Recognition of a MerR Family Regulator by a Helical Minibinder

A tryptophan near the amino terminus, lying on a helix among arginines and a second tryptophan, distinguished this site on a bacterial MerR family transcriptional regulator.

Target sequence: MRRLRRAWSSRWSAASSQCCGSSCWARPSSRSSSRSTNLSTRTNARSPQTSFGDIDKPLYTISVAAEILETHPRTLMLYEDAQLLEPHRTATNRRRYSPRDIVKVQVIQNLTREKGVTLAGVRHILSLFEVMKRHRVEPPAELREVFDRYAQII

Starting binder, 92 residues: PSREELDDAYEDLLDEAYRRFGPEAFMTEEGERRYFRFLIEVFEEMIRSGDPSWRDIMIFTLEQMSDSELERFFDIAMSYPIVRDAAHEIFQ

The two are predicted to dock like this:
Amino acid sequence: MRRLRRAWSSRWSAASSQCCGSSCWARPSSRSSSRSTNLSTRTNARSPQTSFGDIDKPLYTISVAAEILETHPRTLMLYEDAQLLEPHRTATNRRRYSPRDIVKVQVIQNLTREKGVTLAGVRHILSLFEVMKRHRVEPPAELREVFDRYAQII
Amino acid sequence: PSREELDDAYEDLLDEAYRRFGPEAFMTEEGERRYFRFLIEVFEEMIRSGDPSWRDIMIFTLEQMSDSELERFFDIAMSYPIVRDAAHEIFQ
């Protein structure tokens, strides 16, 4: 809420300074009393729940998963569209992300953000990681950390 | 509305935007403009119809944006009196 007020106040001030002529804005001073309209942004799900042993349990809504991953819900939908992610769907067609999905997205984020890989390239690299794990081949040194992370969930 | 109900409403908005505009809504600056105008249309309709959840849904949806996205959204919203005035009432 405070973040939204700050962003609005900045934009409102800029728009008000663009008035041409007298009394550009007749602002009615009708104010609503401050009531608790807190959105549930307090969901600070920590690390994925891989310590439970059921890494496939569909635990997280799209906004909670995005918060854990420090990304936007739109990004998770793009990964799904690119066929890199397939979250569980409830009977009402709602997305629920598992701890396995969280770790998979962390791997995708590392490859895109740190290694400069396109989403299409990520699909190929993950396929190669699966082959390397199956045949016990060591990855290149610069990929070892991300390979080890992905290998934990495959 | 509960957090789960707000998440569901937000997911519906994302799915509808994807259905209308495809993945470009999430990948390009022009797609973002289309998404923001779509959100403004939805908020206007909810306000006009007196939907009791419009305030909470609007706040929740905006909380999902980055600071830079909020700045760009509010720039666009200034041209839409219903949403502009609603934002002024909520965030002043």

Structures and effects on binding alike came from a prediction model and are plausible estimates, not measurements.

At the outset, binder helices 5 and 6 covered the target's Trp8 and Trp12, while helix 1 presented acidic side chains to its Arg94, Arg95 and Arg96. Each step made replacements in the binder and was compared with the baseline, the best design up to that point.

Step 1. Y10F ranked higher and became the baseline. Both rings lay against the target's Pro73. The tyrosine hydroxyl had no hydrogen-bond partner on the target, so removing it probably spared the cost of shedding water while preserving the nonpolar contact.

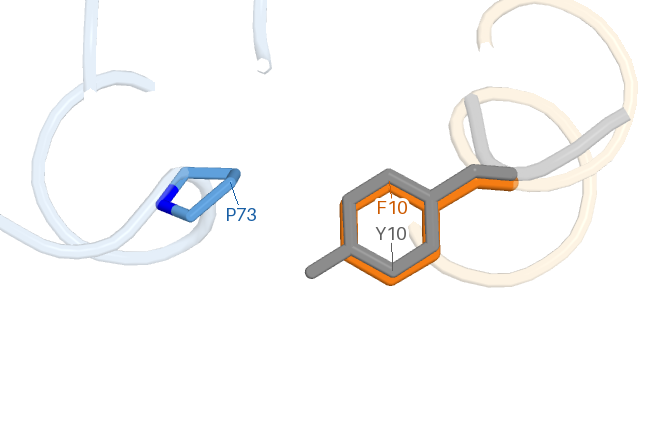
Y10F beside target Pro73, with the old side chain gray, the new one orange and target residues blue. These views use one predicted model apiece and draw its polar contacts as dashes; the discussion ignores those that don't recur across predictions.

Step 2. E71Q/D75T left predicted binding about the same, and the baseline stood. Both acids had formed salt bridges with the target's Arg11. Gln71 instead hydrogen-bonded to the backbone of target Ala7, and Thr75 to Arg11, suggesting that neutral polar contacts could substitute for charge here.

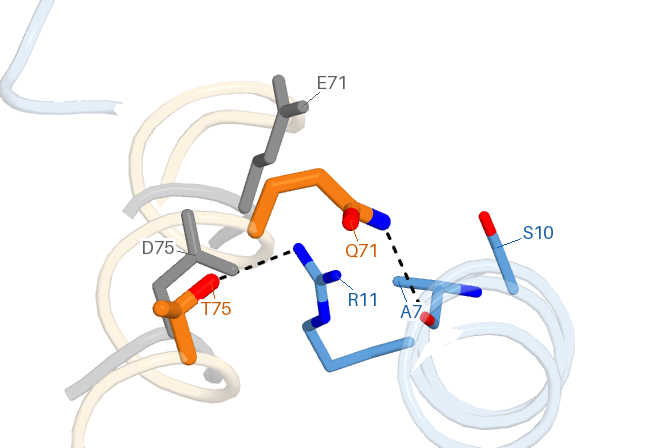
E71Q/D75T with target Ala7, Ser10 and Arg11.

Step 3. P23I/R84M was predicted to boost binding, and both replacements were kept. Pro23 had only grazed the target's Leu78 and Asp81, whereas isoleucine rested against both. Met84 retained the arginine's contact with target Trp12 and also reached Trp25. Fuller nonpolar packing was a plausible cause, though neither replacement was tried alone.

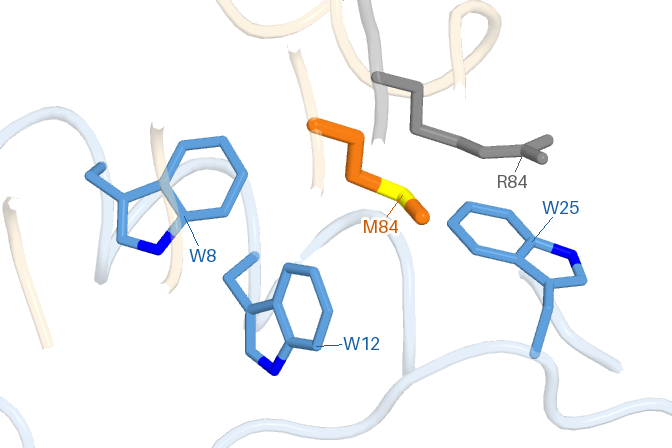
R84M with target Trp8, Trp12 and Trp25.

Step 4. R3F ranked lower and was dropped. The binder's Arg3 had formed a salt bridge with target Glu67 and a hydrogen bond with Ser63, although it lay near the like charge of Arg42. Phenylalanine offered only packing on target Val64, which apparently did not repay the lost polar interactions.

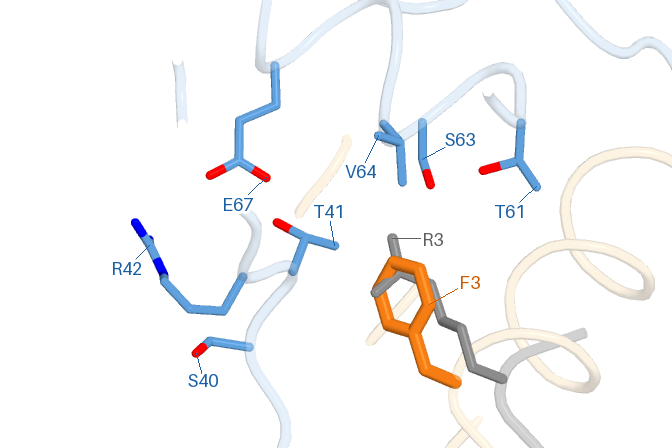
R3F among target Arg42, Ser63, Val64, Glu67 and their neighbors.

Step 5. R3H/D15Q/E69W/I90W was expected to be a much weaker binder and was discarded. The binder adopted a different pose, without the salt bridges from these positions to target Glu67, Arg95 and Arg74. His3 found no steady partner, Gln15 met target Val131, and Trp69 lay on Ala120, Gly121 and His124. Position 90 remained peripheral. The lost charge pairs may together have helped fix the orientation.

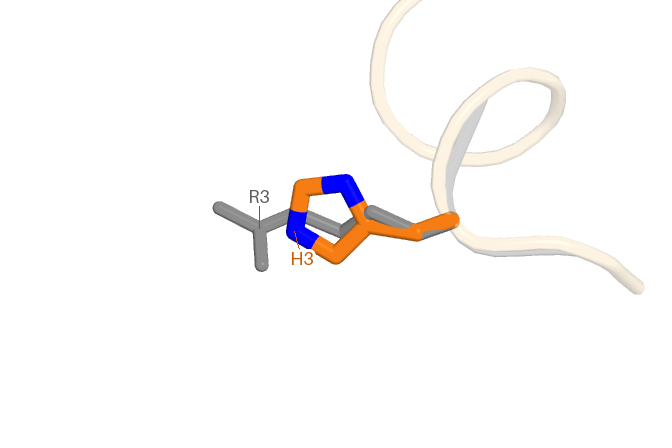
R3H, with the old binder laid onto the new pose and no target residue close enough to draw.

Step 6. With F10W/L70F, predicted binding was far weaker, so neither was retained. Trp10 stayed on the target's Pro73 but traded Ile62 for Ser63. Phe70 added target Trp8 to the leucine's contacts with Leu4 and Ala7. Nearby, binder Asp7 lost its hydrogen bond to the backbone of target Ser63. One or both larger rings may have crowded an already fitted surface.

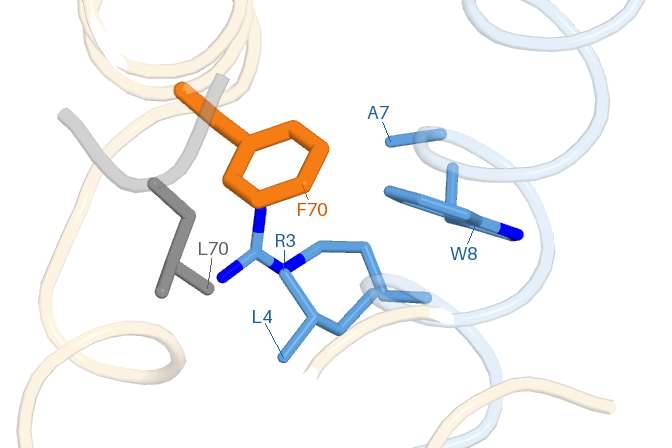
L70F with target Arg3, Leu4, Ala7 and Trp8.

Step 7. D15E ranked far lower and was rejected. The longer acid kept the salt bridge to target Arg95 and added one to Arg89, while binder Phe10 and Ser66 lost touch with target Ile62 and His72. These changes did not readily explain so large a decline, but they showed that an extra salt bridge need not improve a design.

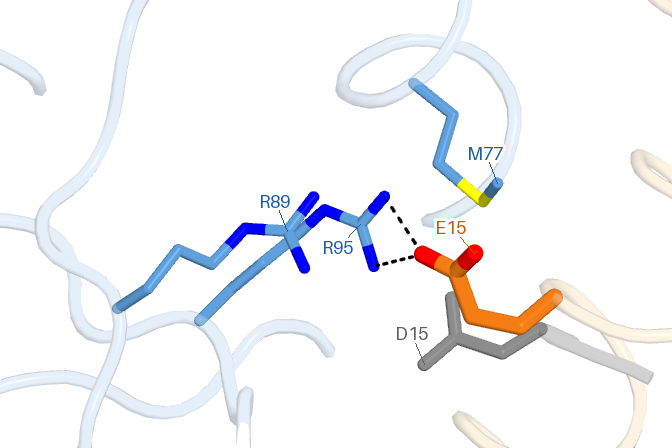
D15E with target Met77, Arg89 and Arg95.

Step 8. D7N made no appreciable difference to the ranking, and the baseline was unchanged. Like aspartate, asparagine lay on the target's Thr61 and hydrogen-bonded to Ser63 and its backbone, although the hydrogen bond to Thr61 lapsed. This hydroxyl-bearing patch seemed to need a polar partner but no charge.

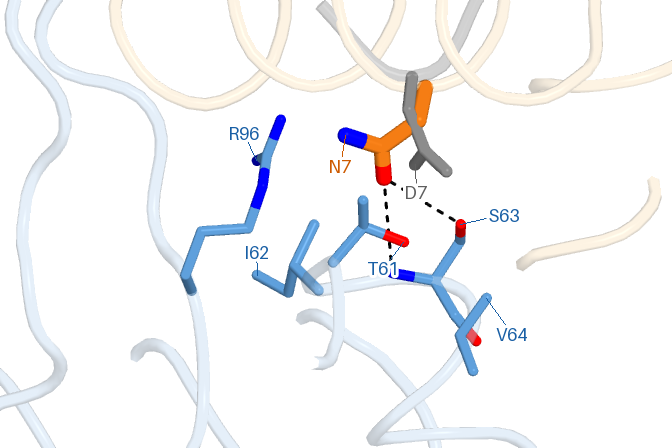
D7N with target Thr61, Ile62, Ser63, Val64 and Arg96.

Step 9. S79E ranked level with the baseline and was not adopted. Neither serine nor glutamate touched the target steadily, so the added charge presumably had no partner to act on.

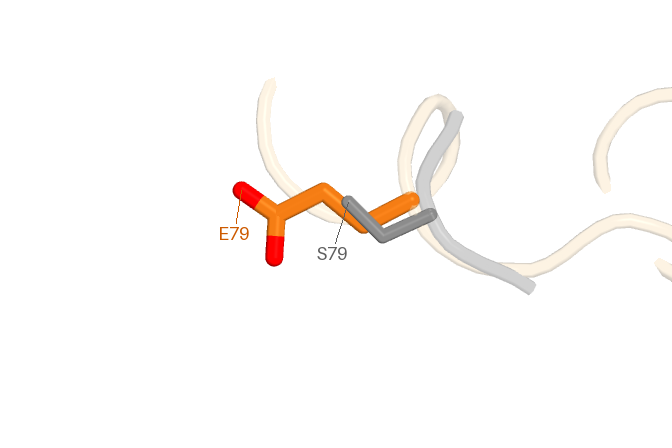
S79E, with no target residue close enough to draw.

Step 10. E11Q/F60Y was predicted to diminish binding sharply and was set aside. Glu11 had lain along the target's Arg94 and Arg95, forming a salt bridge with the latter. Glutamine kept the hydrogen bond to the Arg95 backbone but lost the charge pair and packed on Ile62 instead. Tyr60 added a hydrogen bond to target Ser63, which phenylalanine had simply touched. Neutralizing an acid beside so many arginines was a likely cost, although Tyr60 could have contributed.

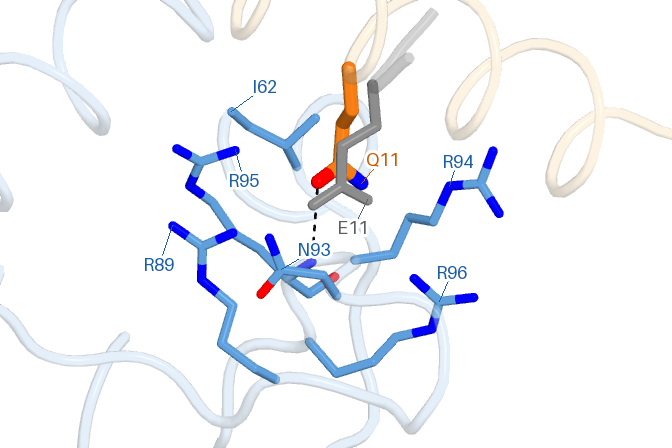
E11Q with target Ile62, Arg89 and Asn93 through Arg96.

Step 11. For R3K/E4D/F60Y/Q64M, predicted binding was much weaker, and the baseline stayed. Lys3 and Asp4 preserved their predecessors' charges but not the salt bridges to target Glu67 and Arg96, perhaps because they were shorter. Tyr60 scarcely reached target Ser63, and Met64 lay on that serine, whereas glutamine had lain on Pro73. No single replacement could be held responsible.

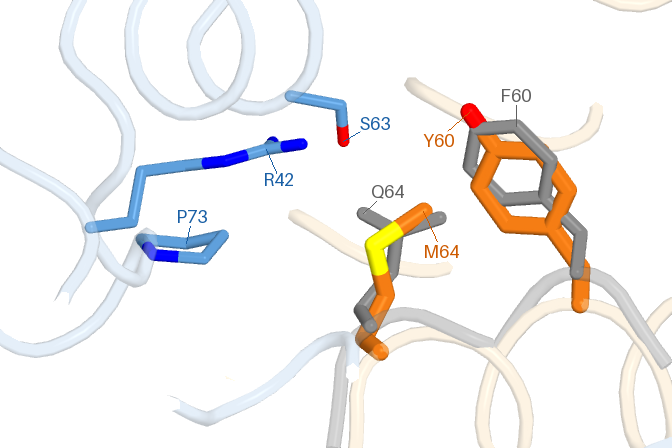
Q64M and F60Y with target Arg42, Ser63 and Pro73.

Step 12. D7N/Y18K/M27S/F36L was expected to be a stronger binder, and all four were carried forward. Lys18 replaced the tyrosine's hydrogen bond to target Asp81 with a salt bridge and still lay against Met77. Asn7 preserved the hydrogen bonds to target Thr61 and Ser63, Ser27 largely gave up the methionine's contact with Leu78, and position 36 had no steady target contact before or after. Since D7N alone had been neutral, the new charge pair was an attractive explanation, though it was not isolated.

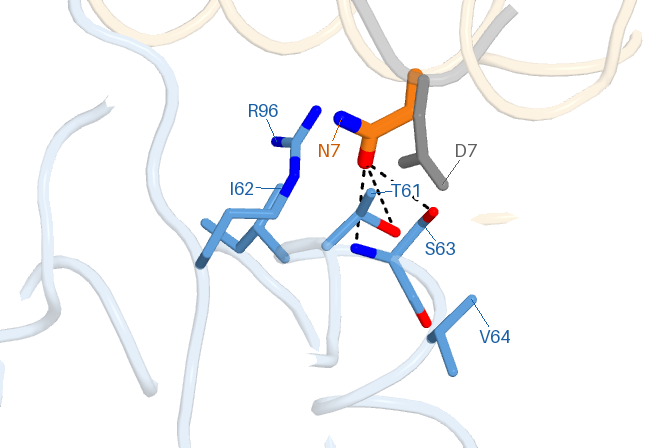
D7N with target Thr61 through Val64 and Arg96.

Step 13. D12G/D15E/I59N/M84I ranked far lower and was abandoned. No reliable pose emerged, so the new contacts could not be read. The original residues had formed salt bridges with target Arg94 and Arg95 and packed on Met1 and Trp12. D15E had already fared poorly alone, and glycine may also have loosened helix 1.

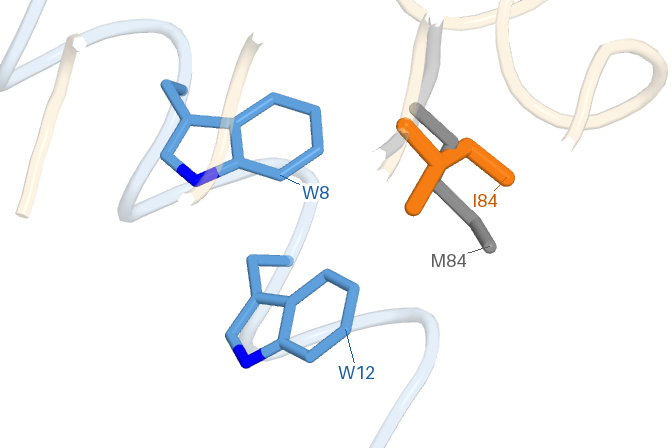
M84I with target Trp8 and Trp12, the variant laid onto the earlier design's pose.

Step 14. E69Q/L70R/D75T/A87V was predicted to diminish binding greatly and was not kept. The model could not place this binder with confidence. The replacements removed the acids paired with target Arg74 and Arg11, enlarged the alanine against Trp8, and put a charge where leucine had covered Leu4 and Ala7. Arginine on that nonpolar patch, flanked by target arginines, was one plausible liability.

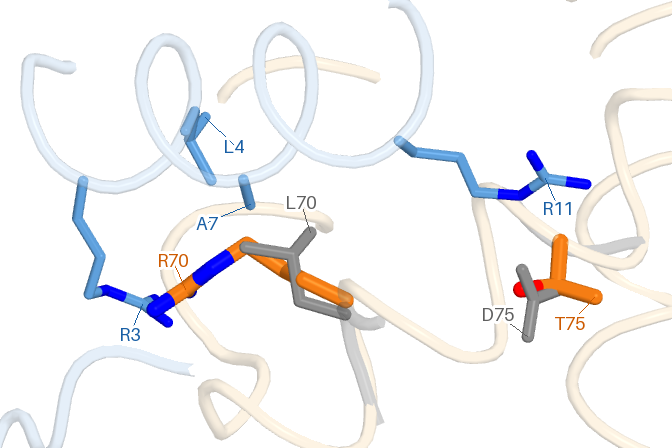
L70R/D75T with target Arg3, Leu4, Ala7 and Arg11, the variant laid onto the earlier design's pose.

Step 15. E4Y/D8Y/K18Y/E69N was expected to bind far more weakly, leaving the baseline in place. The pose shifted, and these positions lost their salt bridges to target Arg96, Arg94, Asp81 and Arg74. Tyr4 moved onto target Ala91 and Thr92, Tyr8 merely brushed Arg94, Tyr18 met Val64 and Glu67, and Asn69 had no steady partner. The aromatic contacts apparently could not hold the alignment that the charge pairs had supported.

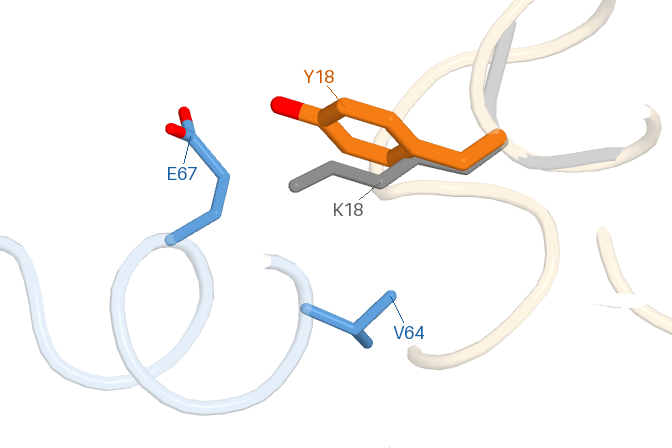
K18Y with target Val64 and Glu67, the old binder laid onto the new pose.

The best design was that of step 12, carrying D7N/Y10F/Y18K/P23I/M27S/F36L/R84M. It ranked far higher than the start, and its interface was predicted with confidence.

Final binder: PSREELNDAFEDLLDEAKRRFGIEAFSTEEGERRYLRFLIEVFEEMIRSGDPSWRDIMIFTLEQMSDSELERFFDIAMSYPIVMDAAHEIFQ

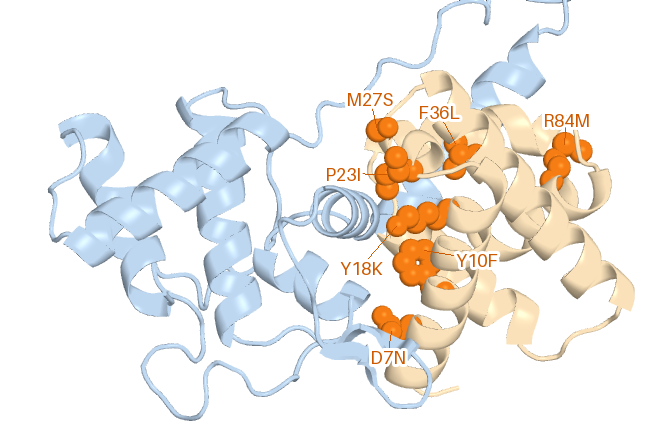
The final complex, with the target pale blue, the binder pale orange and side chains that differ from the start as orange spheres.

The predictions favored a binder that combined fitted nonpolar surfaces with precisely placed charges. Binder Leu62, Leu70, Phe74, Met78, Met84, Ala87, His88 and Phe91 covered the target helix bearing Leu4, Trp8 and Trp12, while Phe10, Leu14, Ile23 and Phe26 covered its Pro73, Met77 and Leu78. Binder Glu4, Asp8, Glu11, Asp12 and Asp15 answered target Arg94 through Arg96, and Glu63, Asp67 and Glu69 paired with target Arg3 and Arg74. Binder Arg3 and Lys18 met the target's Glu67 and Asp81. Position 7 accepted either aspartate or asparagine, and positions 71 and 75 tolerated neutral polar side chains.

The predictions disfavored phenylalanine at binder position 3 and glutamate at 15, each tried alone. In combinations, they also disfavored larger rings at 10 and 70, tyrosine at 60, and removal or shortening of the acids on helix 1 that faced the target's arginines.